A lone aspartate is the only acidic residue on a patch of helix, loop and strand in the 4a-hydroxytetrahydrobiopterin dehydratase of Trebonia sp., the target of the nanobody considered here. All structures, and all effects on binding judged from them, are computed rather than measured.

The target sequence is: MDKLTSQQVTAELGTTPGWDVADGQLTRTVTRKDFRDALLYVNAIGYLAEQANHHPDIAITSWNKVTLHLVTHSAGGLTAKDFALARQISELG

The starting nanobody is: QVQLVESGGGLVQAGGSLRLSCAASGSTFDIRLMGWYRQAPGKQRELVAAITRNGIITYADSVKGRFTLSRDNAKNTVYLQMNSLKPEDTAVYYCNVNLDRVYWGQGTQVTVSS

Numbering runs sequentially along each chain and follows no antibody scheme. In the starting model, that aspartate, Asp20, forms salt bridges with the binder's Arg32 and Arg53. The binder's CDR3 lies along target residues Leu13 to Gly18, where a helix gives way to a loop, while its Tyr37, Leu47, Thr58 and Asp61 meet earlier turns of the helix. Each mutant is compared with the parent sequence, the best design so far.

The first mutant combines Thr52Ile in CDR2 with Asp100Glu in CDR3. Thr52 only grazes target Leu13, and Asp100 lies at the edge of target Pro17 and Gly18. The predicted effect of the pair on binding is favorable. Ile52 now also brushes target Val21, Glu100 remains peripheral, and the binder's Val102 gains contact with target Gly14. These small shifts do not clearly explain the gain or assign it to either mutation. Both enter the parent sequence.

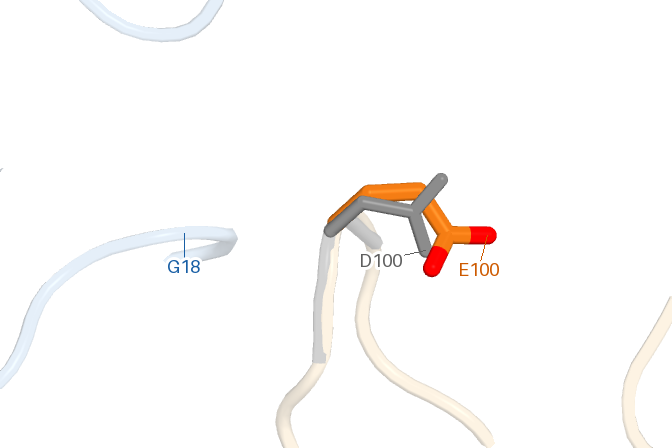
Asp100Glu is shown near target Gly18, with the old side chain gray, the new one orange and the target blue. Dashes in these pictures mark polar contacts in a single prediction; some don't hold up in repeat predictions, and the text doesn't count them.

Arg32Ile in CDR1 comes with Asn98Leu in CDR3. Besides its salt bridge, Arg32 rests against target Gly18, Trp19 and Asp20 and hydrogen-bonds to the Gly18 backbone. Asn98 bonds to the target backbone at Leu13, Thr16 and Gly18. Once these mutations are introduced, the modelled interaction weakens greatly, and no reliable bound arrangement emerges. Neither new side chain can form hydrogen bonds, a plausible cause, although their effects cannot be separated. The parent sequence stands.

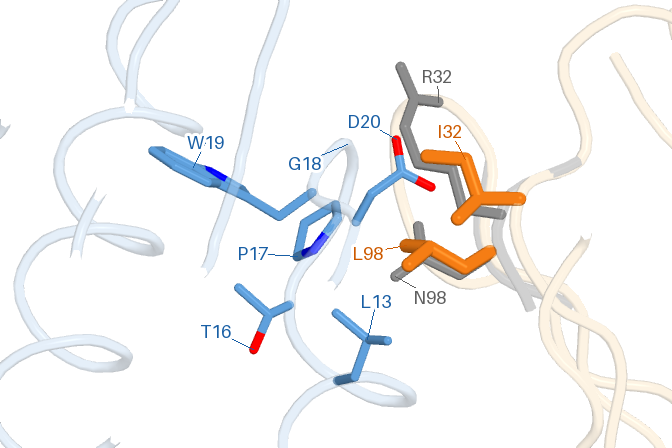
Asn98Leu and Arg32Ile are superimposed on the earlier design's pose, beside target Leu13 and Thr16 through Asp20.

Arg32His alone places an imidazole ring where arginine spans target Gly18 to Asp20. Carrying it, the nanobody is predicted to bind about as well as the parent sequence, which is retained. Histidine loses the salt bridge and the backbone hydrogen bond but still covers Gly18, Trp19 and Asp20. This suggests that coverage matters more here than charge, at least while the binder's Arg53 is available to pair with the aspartate.

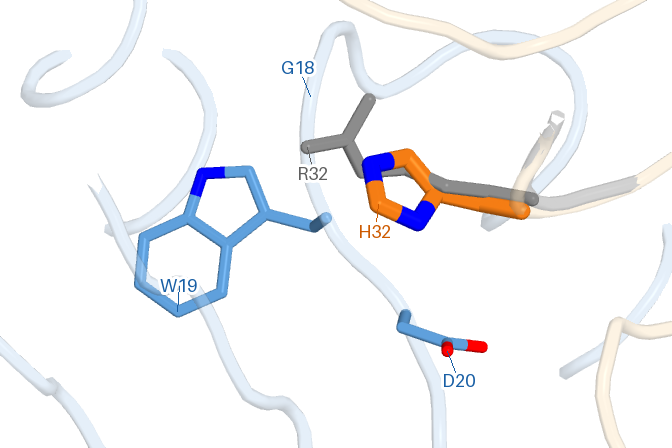
Arg32His is shown with target Gly18, Trp19 and Asp20.

Arg32Thr offers the same stretch a short, branched side chain. In its presence, computed binding appears diminished, and the mutation is dropped. Threonine touches target Trp19 and Asp20 and bonds to the Trp19 backbone, but gives up Gly18 and the salt bridge. Since histidine manages without that bridge, the lost reach to Gly18 is the likelier cause.

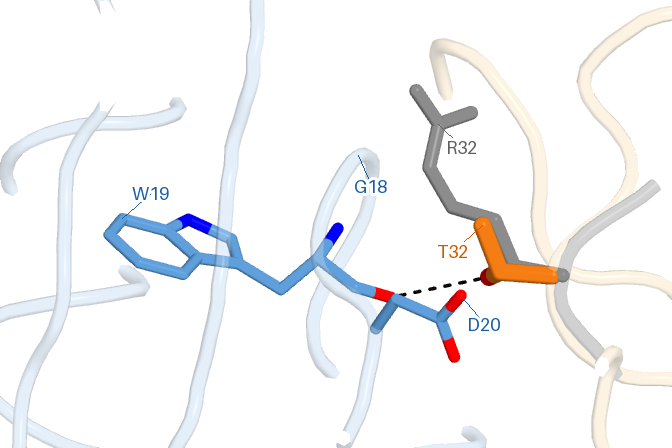
Arg32Thr is shown with target Gly18, Trp19 and Asp20.

Leu33Glu and Asn96Ser both face the end of the target helix, where Leu33 of CDR1 leans on Leu13 and Gly14, and Asn96 of CDR3 sits against Gly14 and bonds to its backbone. Their predicted effect on binding is severely detrimental, and neither is kept. Glu33 still touches Leu13 and bonds to the Gly14 backbone, and the binder's Tyr37 gains a bond to the backbone of target Thr10, but Ser96 makes no lasting contact. The cost may come from putting a charge beside a nonpolar surface, from serine's short reach, or from both.

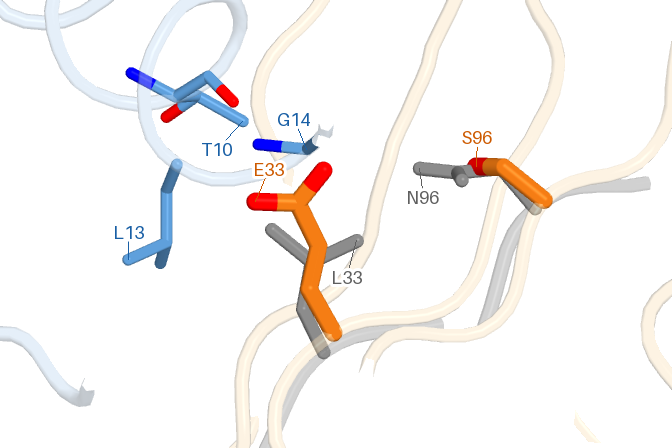
Leu33Glu and Asn96Ser are shown with target Thr10, Leu13 and Gly14.

Arg32Thr returns alongside Arg53Lys in CDR2, changing both arginines that pair with target Asp20. Once they are introduced, the modelled interaction weakens, so the parent sequence stays. Lys53 preserves its salt bridge and lies against Asp20, while Thr32 behaves as before. The threonine could account for the loss, and lysine evidently does not rescue it.

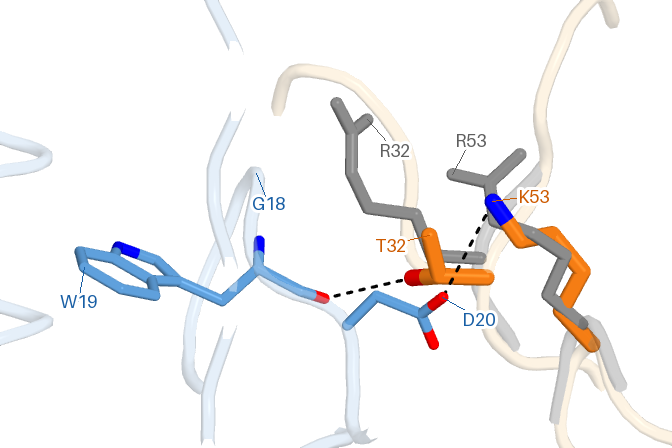
Arg32Thr and Arg53Lys are shown with target Gly18, Trp19 and Asp20.

Leu33Lys alone replaces the leucine that meets target Leu13 and Gly14. Carrying it, the nanobody is expected to be a far weaker binder than the parent sequence, and the mutation is discarded. The complex can no longer be modelled with confidence. A reasonable inference is that this spot tolerates charge poorly, since lysine would have to shed water against a nonpolar surface.

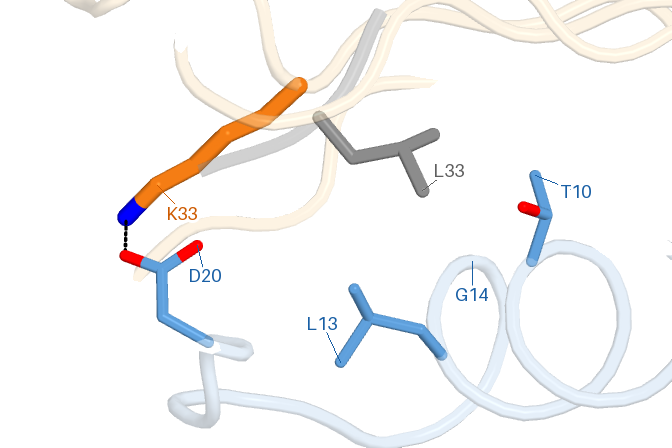
Leu33Lys is shown with target Thr10, Leu13, Gly14 and Asp20.

Tyr59Trp enlarges a CDR2 residue that only skims target Gln7. In its presence, predicted binding appears diminished, and tyrosine stays. Trp59 makes a hydrogen bond to Gln7 through its own backbone, so the contacts do not explain the loss.

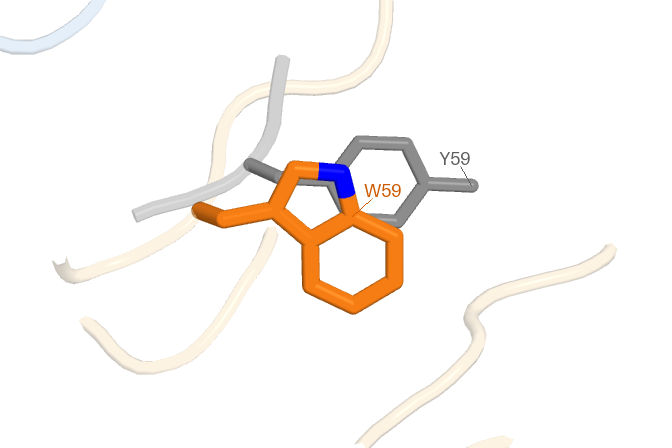
Tyr59Trp is shown with no target residue near enough to be drawn.

Tyr59Asn, at the same position near target Gln7, is paired with Leu99Tyr in CDR3, where the main chain bonds to that of target Gly18. The computed effect on binding is detrimental, and both are set aside. Asn59 still skims Gln7 and Tyr99 keeps the main-chain bond, leaving the cause unclear.

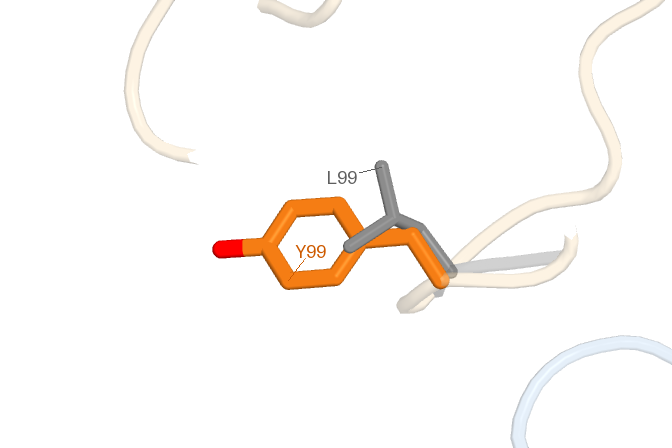
Leu99Tyr is shown with no target residue near enough to be drawn.

Arg32Gln substitutes a neutral amide for the arginine lying across target Gly18 to Asp20. Once it is introduced, the predicted interaction weakens, and arginine is retained. Glutamine touches only Asp20. This fits the earlier inference: arginine and histidine cover the whole stretch, whereas threonine and glutamine leave part of it bare.

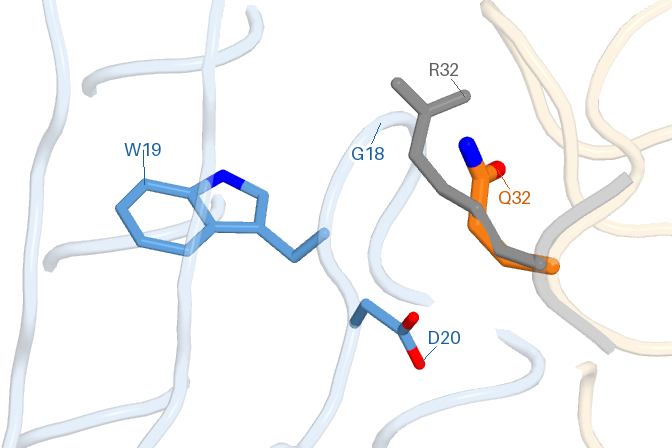
Arg32Gln is shown with target Gly18, Trp19 and Asp20.

Leu33His and Asn96Asp revisit the leucine beside target Leu13 and Gly14 and the asparagine bonded to Gly14. Carrying both, the nanobody is predicted to bind far more weakly than the parent sequence, which stands. His33 retains leucine's contacts and adds packing and a backbone hydrogen bond at target Thr10, but Asp96 scarcely reaches Gly14. Aspartate lacks asparagine's amide hydrogen-bond donor, which may explain the loss, though a polar ring at position 33 could also contribute.

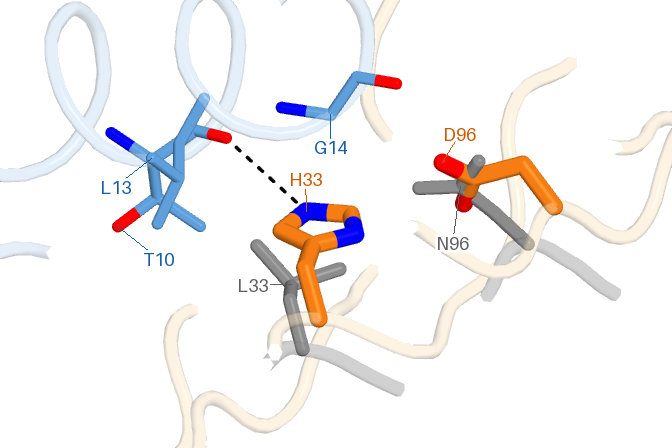
Leu33His and Asn96Asp are shown with target Thr10, Leu13 and Gly14.

Leu99Phe and Val102Met add bulk to CDR3, where Leu99 shares a main-chain bond with target Gly18 and Val102 nestles against target Gly14, Thr15 and Pro17. In their presence, computed binding appears sharply diminished, and neither is adopted. No dependable pose is found. Methionine may overfill a space suited to valine, but the phenylalanine cannot be ruled out.

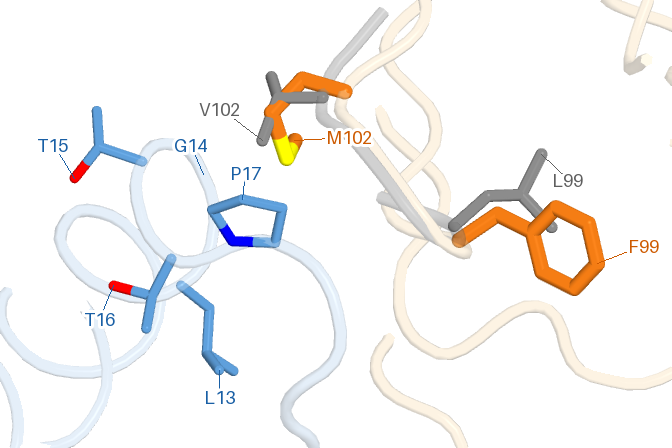
Val102Met and Leu99Phe are shown with target Leu13 through Pro17.

Arg32Gln now accompanies Asn98Met, altering both the arginine at target Asp20 and the asparagine bonded to the backbone of target Leu13, Thr16 and Gly18. The predicted effect on binding is strongly detrimental, and the parent sequence is unchanged. The binder's placement becomes uncertain. Because Arg32Gln alone costs less, the additional loss points to position 98, probably because methionine cannot reproduce the amide's hydrogen bonds.

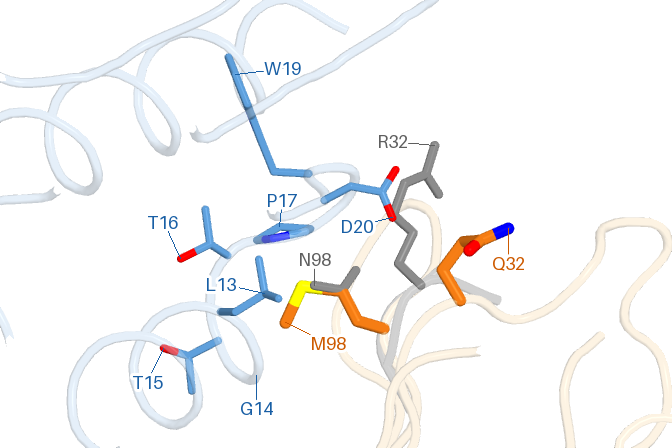
Asn98Met and Arg32Gln are superimposed on the earlier design's pose, beside target Leu13 through Pro17, Trp19 and Asp20.

Tyr59Phe removes a hydroxyl from the residue skimming target Gln7, while Asn96His replaces the amide bonded to target Gly14. Once both are introduced, the modelled interaction weakens greatly, and they are dropped. No trustworthy pose remains to inspect. A ring may fit poorly so close to the target backbone, although other mutants at position 59 also lose ground.

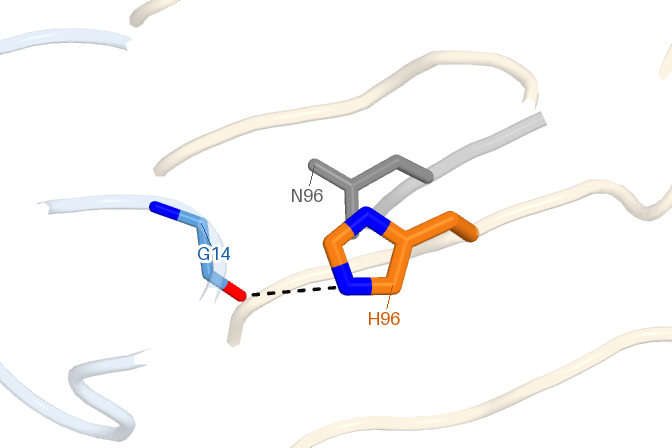
Asn96His is shown with target Gly14.

Leu33Met puts a longer, unbranched side chain where leucine meets target Leu13 and Gly14. Carrying it, the nanobody is predicted to be a stronger binder, and the mutation joins the parent sequence. Methionine keeps those contacts and extends to target Thr10. Histidine also reaches Thr10 in its double mutant, but methionine does so while staying nonpolar, which probably suits this face of the helix.

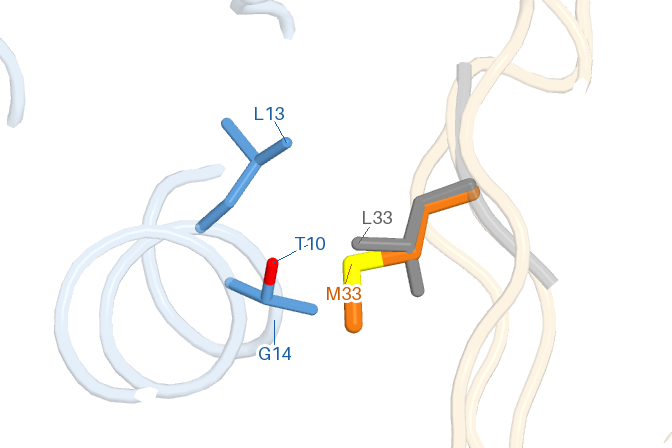
Leu33Met is shown with target Thr10, Leu13 and Gly14.

Leu99Glu and Arg101Tyr change CDR3, where Leu99 bonds through its main chain to target Gly18 and Arg101 merely brushes target Pro17. In their presence, predicted binding appears enhanced, and both are kept. The contacts at these positions are unchanged, while the binder's Arg32 now lies near the like-charged target Arg28. A less positive CDR3 may suit the neighborhood of Arg28, but the contacts do not settle the reason, and neither mutation is tested alone.

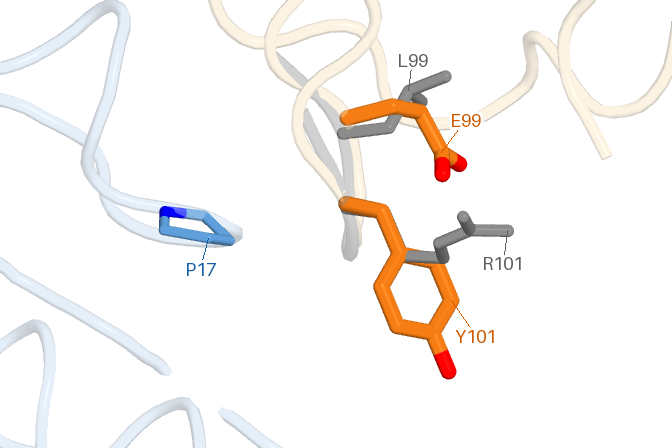
Leu99Glu and Arg101Tyr are shown with target Pro17.

This last mutant is the best design overall, carrying Leu33Met, Thr52Ile, Leu99Glu, Asp100Glu and Arg101Tyr. Its interface is modelled with confidence, and its predicted binding is far better than that of the starting nanobody.

Its sequence is: QVQLVESGGGLVQAGGSLRLSCAASGSTFDIRMMGWYRQAPGKQRELVAAIIRNGIITYADSVKGRFTLSRDNAKNTVYLQMNSLKPEDTAVYYCNVNEEYVYWGQGTQVTVSS

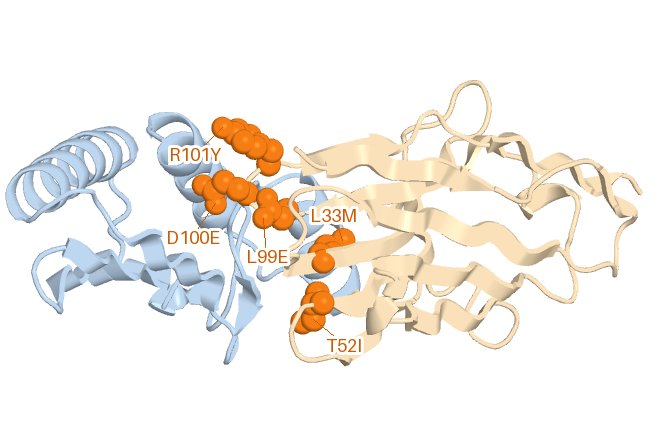
The final complex is shown with the target pale blue, the binder pale orange and the side chains that differ from the start as orange spheres.

The predictions favor a binder that satisfies the target's exposed backbone from Leu13 to Gly18 and covers the surface on either side. They favor asparagine at binder positions 96 and 98 and compact valine at 102; every mutant replacing one of these fares far worse, though always with a second mutation present. Position 33 does best with a nonpolar side chain, methionine above leucine. Position 32 should span target Gly18 to Asp20, as arginine or histidine does, with a positive residue at 53 facing Asp20. The binder's Tyr37, Leu47, Thr58, Asp61 and Trp104 line the helix, but alternatives there are untested.

At the rim, the predictions favor keeping binder Tyr59 and accept glutamates at 99 and 100, the latter forming a salt bridge with target Arg28 in the final model. They argue against charge at 33, incomplete coverage at 32, added bulk at 99 and 102 together, and giving up the amides that hold the target's backbone.